Student: This site on a DUF2630 family protein from Actinomycetota sets exposed aromatic rings among charged side chains, many of them arginines. How does a minibinder cover a surface that is both greasy and charged?

The target: MTTQEIHTEIERASERRTELYRLLSEGHNPETAAELSELNARLDELWNEHRALRARMRFGDPEAIVKRARLEERLERAA

The starting binder: SSISKIIYVILVVLNSLKKIIEAINQLIELIEELEEVIDDDDDDEDSEEEKEFLINLIESVIAEIKFHFNLIKKVLKEFKEDLEQ

Co-folded model of the target and the binder:
């Protein structure tokens, strides 16, 4: 997914989560609770993807990425 | 039974506390990310979109915290009232 696609999905899911919490506070619906559980699982997946994407962008220097990969390879061979 | 009710109250409170703790950790991460975007303050289209995204997500996390805190208060109040019969 692209950055824009991840942001759009998180925003939509977050707005829905807020509404579902509001509905549950008014008392009780197994269908609402089930939707919230699925939505929370989806938000967790989307947020993890957002973290991974942000980490790649934070290292915007391609040489830094290659240097880190070489270091990791050396550490694995030394183990 | 009264034991089943005590266990139910404990489980609801513990689950909601877990959710609050997880939400607070996420809130801290979001606030730190928002501070970075504000410090960069490029005034371009992408920077304003990121600020709006982070603010909306922060509001949603606060709503989640508020819900769980109020649920804990409600469950404990109802349990206390049952004990006072």
């Amino acid at each position: 997914m692209t950055t824009q696609e991840i942001h759009t999905e998180i925003e939509r899911a977050s707005e829905r989560r807020t509404e579902l919490y509001r509905l549950l506070s008014e008392g009780h619906n197994p269908e609402t609770a089930a939707e919230l559980s699925e939505l929370n699982a989806r938000l967790d997946e989307l947020w993890n993807e957002h973290r991974a994407l942000r980490a790649r962008m934070r290292f915007g220097d391609p040489e830094a990425i290659v240097k880190r990969a070489r270091l990791e390879e050396r550490l694995e061979r030394a183990a | 039974s009264s034991i089943s009710k005590i266990i139910y109250v404990i489980l609801v409170v513990l689950n909601s506390l877990k959710k609050i703790i997880e939400a607070i950790n996420q809130l801290i991460e979001l606030i730190e990310e928002l501070e970075e975007v504000i410090d960069d303050d490029d005034d371009d289209e992408d920077s304003e979109e990121e600020k709006e995204f982070l603010i909306n997500l922060i509001e949603s996390v606060i709503a989640e915290i508020k819900f769980h805190f109020n649920l804990i208060k409600k469950v404990l109040k109802e349990f206390k009232e049952d004990l006072e019969q």

Tutor: We can compare mutants with the parent sequence, the best design so far. Every complex here is a model, and every outcome is a prediction rather than a measurement.

Student: What does Glu33Asp/Asn56Gln do to the binder?

Tutor: It is predicted to diminish binding. Glu33, on the binder's first helix, forms a salt bridge with target Arg54, which the shorter aspartate may not reach. The mutant has no reliable placement, so its contacts are unknown.

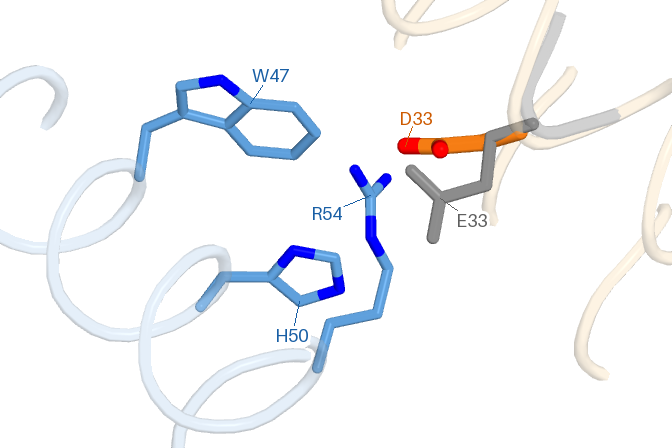
Glu33Asp overlaid on the parent's pose near target Trp47, His50 and Arg54, with the old side chain gray, the new orange and target residues blue. Each close-up shows one of several predicted models, with close polar atoms joined by dashes; the text follows the consensus of the predictions, so the two can differ.

Student: And Ser60Lys/Glu64Arg, on the second helix?

Tutor: Inferior by the score. In the parent, Ser60 hydrogen-bonds to the backbone of target Ser14, while Glu64 pairs with target Arg17 and hydrogen-bonds to Tyr21. The mutant's pose is uncertain, but Arg17 may repel the added positive charges.

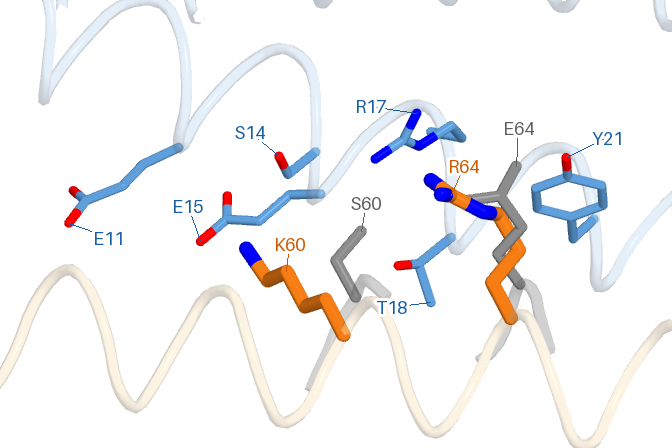
Ser60Lys/Glu64Arg near target Ser14, Arg17 and Tyr21.

Student: What about Glu64Arg alone?

Tutor: That too is predicted to be deleterious. This charge reversal is enough to leave the docking unresolved, plausibly by turning attraction to target Arg17 into repulsion.

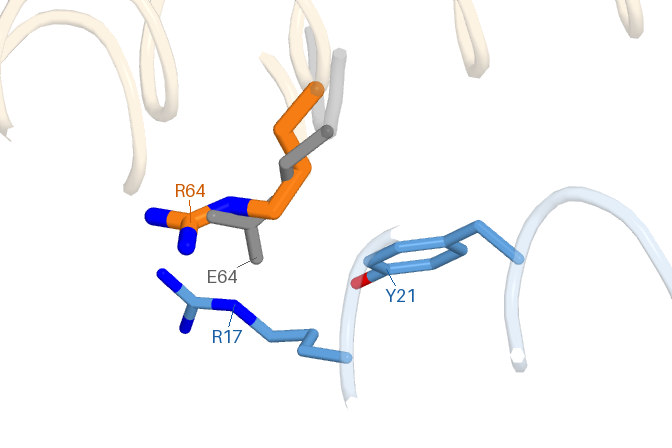
Glu64Arg beside target Arg17 and Tyr21.

Student: How does Glu29Arg/Glu50Lys/Glu52Asp/Ala63Ser fare?

Tutor: It is far inferior by the score, and no dependable complex emerges. The parent's Glu29 engages target Trp47 and Arg51, its Glu50 hydrogen-bonds to target His7, and its Ala63 rests on target Thr18. I suspect the charge reversals, though neither is isolated.

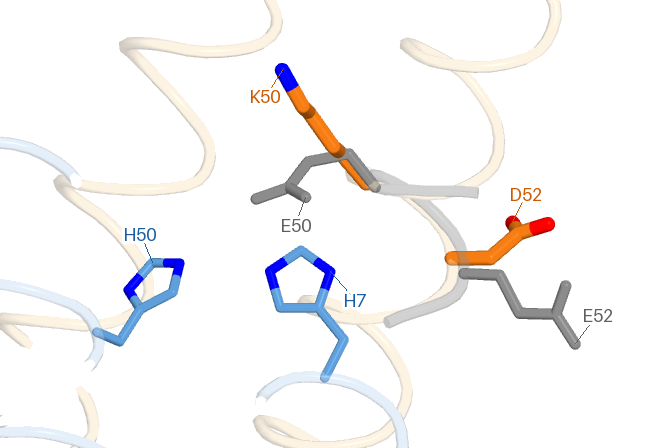
Glu50Lys/Glu52Asp with target His7 and His50.

Student: And Glu29Asp/His68Arg?

Tutor: The pair is predicted to diminish binding and gives no clear pose. Aspartate may be too short for Glu29's contacts with target Trp47 and Arg51. His68 only grazes target Tyr21, but arginine there could also contribute.

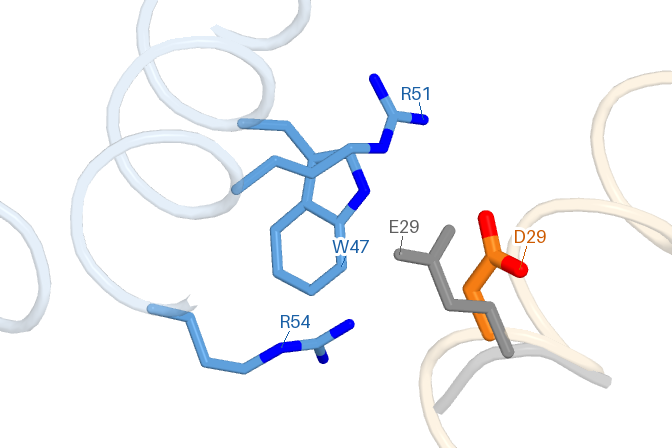
Glu29Asp overlaid on the parent's pose near target Trp47, Arg51 and Arg54.

Student: What happens with Glu33Asp/Leu57Lys?

Tutor: It is inferior by the score, with uncertain placement. Binder Leu57 lies against target Ile10 and Trp47, probably a poor setting for a charge. Glu33Asp could share the blame.

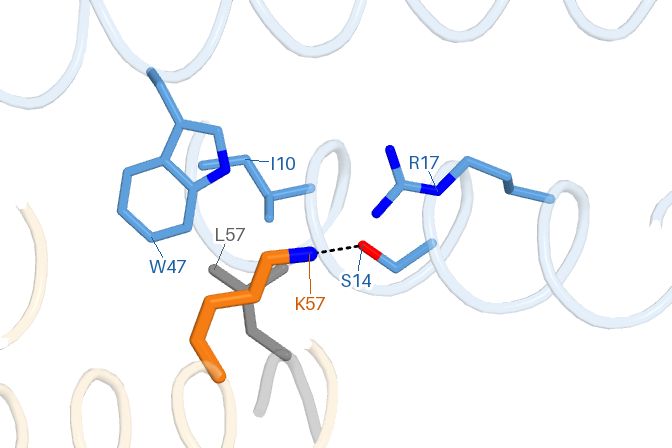
Leu57Lys near target Ile10, Arg17 and Trp47.

Student: What about Leu30Ile/Glu33Met/Val37Glu/Ala63Ile?

Tutor: This mutant is predicted to boost binding greatly and becomes the parent sequence. Met33 gives up a salt bridge but spreads across target Trp47, His50 and Arg54. Glu37 pairs with target Arg54 and Arg58, where valine had no lasting contact, and binder Glu50 also gains a bridge to Arg54. The isoleucines keep their predecessors' contacts. Covering the rings while moving the acid along the helix may explain the gain, but no substitution earns sole credit.

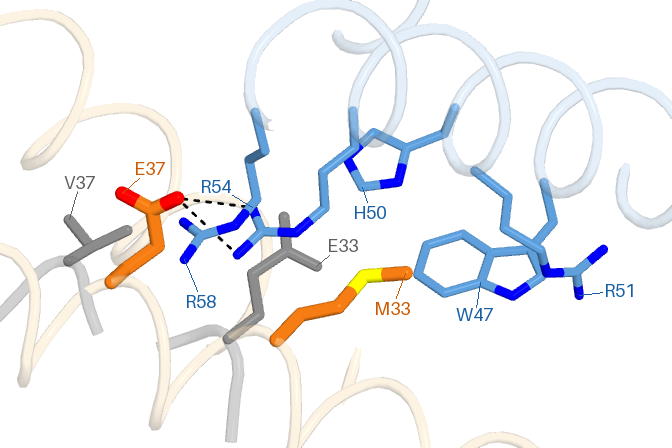
Glu33Met/Val37Glu with target Trp47, His50, Arg54 and Arg58.

Student: And Gln26Asp/Glu29Lys/Glu49Arg/Leu54Ile?

Tutor: It is predicted to be strongly deleterious, and its docking is unreliable. Three of the original residues merely brush the target, whereas Glu29 pairs with target Arg51, so lysine there is the likeliest cause.

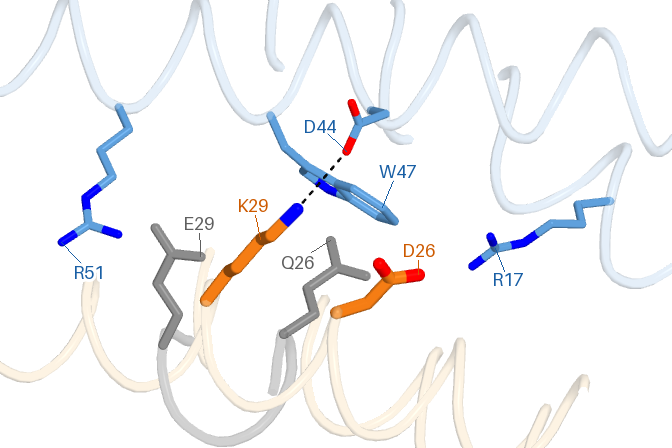
Gln26Asp/Glu29Lys near target Arg17, Asp44, Trp47 and Arg51.

Student: What does Glu64Ser do?

Tutor: It is superior by the score and is carried forward. Serine loses the salt bridge to target Arg17 but still touches and hydrogen-bonds to Tyr21. Perhaps a small polar group does that job without the cost of confining a long, charged side chain.

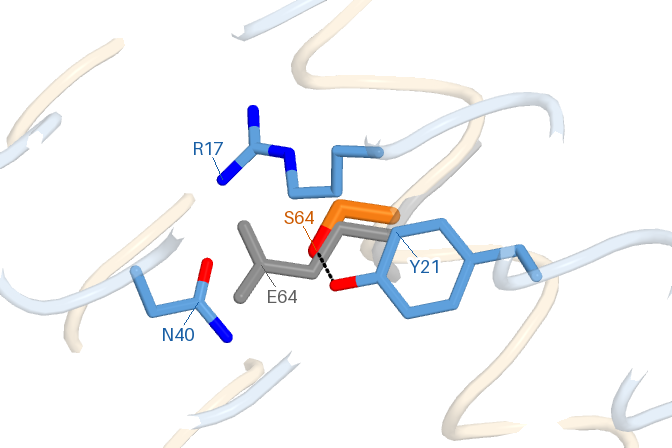
Glu64Ser with target Arg17, Tyr21 and Asn40.

Student: How about Ser64Lys/Phe67Thr?

Tutor: That is predicted to diminish binding. Lys64 loses the hydrogen bond to target Tyr21 and brings positive charge close to Arg17. Phe67 spans target Tyr21 and Leu24, while threonine reaches only Tyr21. Either change could matter.

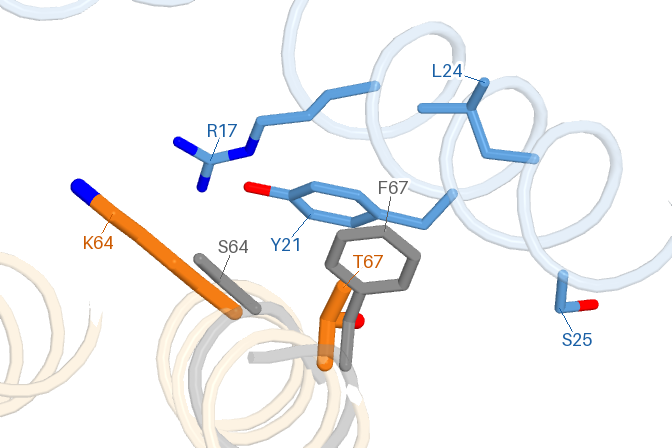
Ser64Lys/Phe67Thr near target Arg17, Tyr21 and Leu24.

Student: And Leu57Gly/His68Tyr?

Tutor: The pair is predicted to be beneficial, and both join the parent sequence. Tyr68 settles against target Tyr21, which histidine hardly reaches. Gly57 surrenders leucine's packing, but binder Phe53 and Leu54 now meet target Trp47, and Ser60 hydrogen-bonds to target Arg17. Some contacts go, including Glu29's hydrogen bond to Trp47. The gain may come from the tyrosine, the repacking or both.

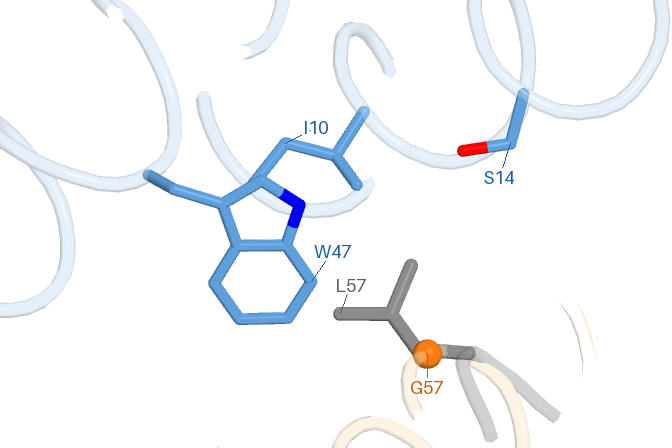
Leu57Gly with target Ile10, Ser14 and Trp47.

Student: What comes of Gln26Glu/Glu49Pro/Phe53Tyr/Leu54Ala?

Tutor: By the score it is far inferior. Glu26 gains a salt bridge to target Arg17 and Tyr53 a hydrogen bond to target His50, but the binder shifts, Ala54 loses target Trp47, and Met33 leaves target Arg54. Proline may also strain the helix. The new polar contacts apparently cannot compensate.

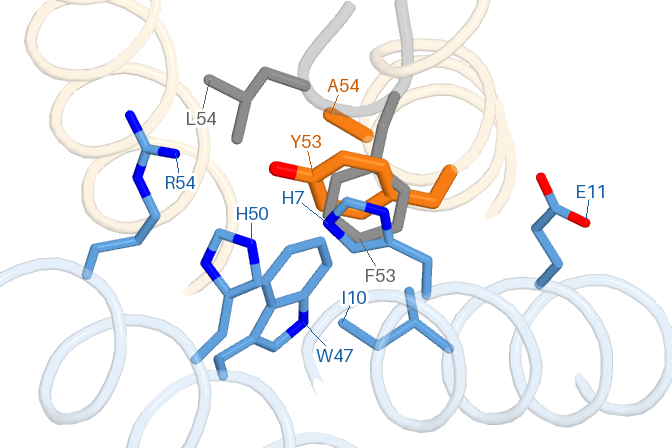
Phe53Tyr/Leu54Ala near target His7, Trp47, His50 and Arg54.

Student: And Phe53Ile/Phe67Val?

Tutor: They are predicted to diminish binding sharply. Phe53 nestles among target His7, Ile10, Glu11, Trp47 and His50, whereas isoleucine keeps only His7 and Glu11. Val67 loses target Leu24. Hydrophobicity without the rings' reach seems insufficient.

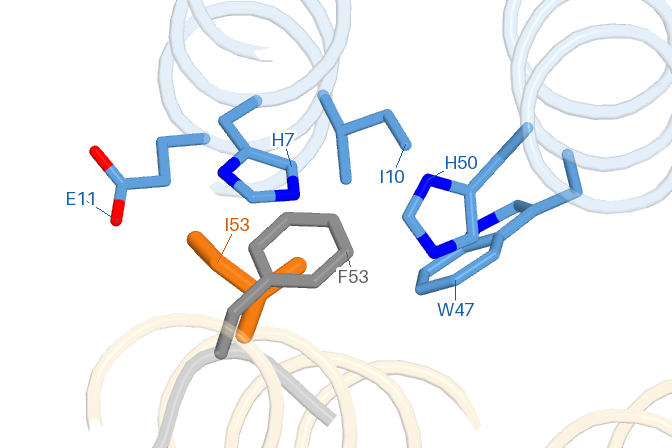
Phe53Ile among target His7, Ile10, Glu11, Trp47 and His50.

Student: What about Glu50His/Tyr68Ile?

Tutor: The prediction is strongly deleterious. The new histidine still hydrogen-bonds to target His50 but loses glutamate's bond to His7 and bridge to Arg54, and the binder moves. Ile68 still touches target Tyr21, so the missing acid looks more responsible.

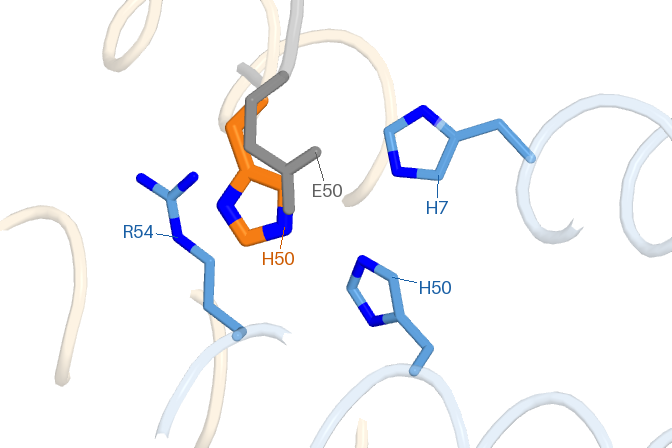
Binder Glu50His with target His7, His50 and Arg54.

Student: How does Glu36Phe/Phe53Asn compare?

Tutor: Far inferior by the score. Asn53 retains only target His7 from phenylalanine's pocket, and Phe36 trades a salt bridge with target Arg54 for contact with Arg58. Both losses plausibly count.

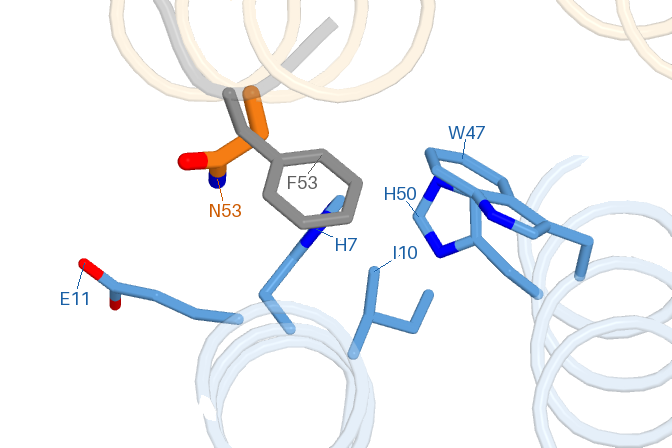
Phe53Asn near target His7, Ile10, Trp47 and His50.

Student: And Glu49Tyr/Gly57Phe?

Tutor: It is predicted to be neutral, so the parent sequence stays. Tyr49 makes no lasting contact, while Phe57 leans on target Ile10 and Trp47, where glycine offers little. Other contacts come and go, without clearly explaining why the extra packing earns nothing.

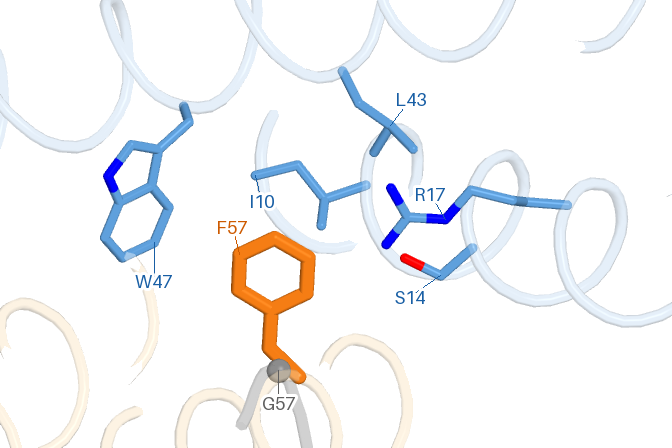
Gly57Phe near target Ile10, Leu43 and Trp47.

Student: What does Ser47Asp/Ser64Glu do?

Tutor: It is predicted to be deleterious. Binder position 47 makes no stable contact either way. Glu64 replaces the parent's hydrogen bond to target Arg17 with a salt bridge, while binder Ile63 moves from target Tyr21 to Thr18. This again suggests that the smaller residue fits position 64 better.

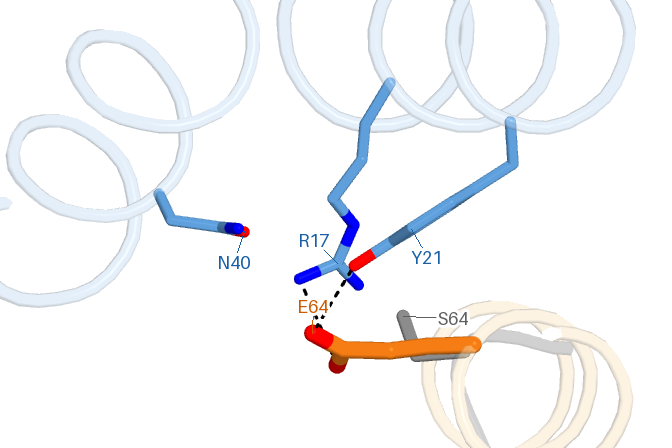
Ser64Glu with target Arg17, Tyr21 and Asn40.

Student: Which design is best overall?

Tutor: The one carrying Leu30Ile/Glu33Met/Val37Glu/Leu57Gly/Ala63Ile/Glu64Ser/His68Tyr. It is far superior to the start by the score, with a confidently modelled interface.

Its sequence: SSISKIIYVILVVLNSLKKIIEAINQLIEIIEMLEEEIDDDDDDEDSEEEKEFLINGIESVIISIKFYFNLIKKVLKEFKEDLEQ

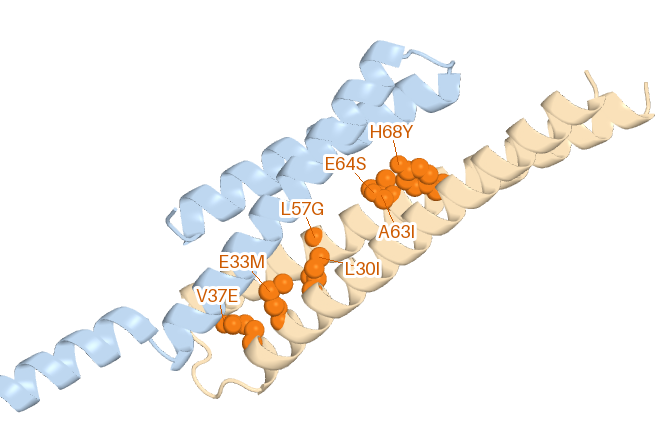
The final complex, with the target pale blue, the binder pale orange and side chains that differ from the start as orange spheres.

Student: So what does this target want from a binder?

Tutor: The predictions favor hydrophobic cover for its rings, bordered by acids. Binder Phe53 fills the pocket between target His7, Ile10, Trp47 and His50, with Ile30, Met33 and Leu54 also covering Trp47. Binder Ile63, Phe67 and Tyr68 surround target Tyr21, alongside a small hydrogen-bonding serine at 64. Glutamates at binder positions 36, 37 and 50 pair with target Arg54, while position 57 tolerates glycine or phenylalanine.

They disfavor positive charge at binder position 64, and probably at 29, 50 and 57, as well as smaller replacements for Phe53 and Phe67. Most substitutions come in groups, so the firmest lesson is at position 64, where serine outranks even a salt-bridging glutamate.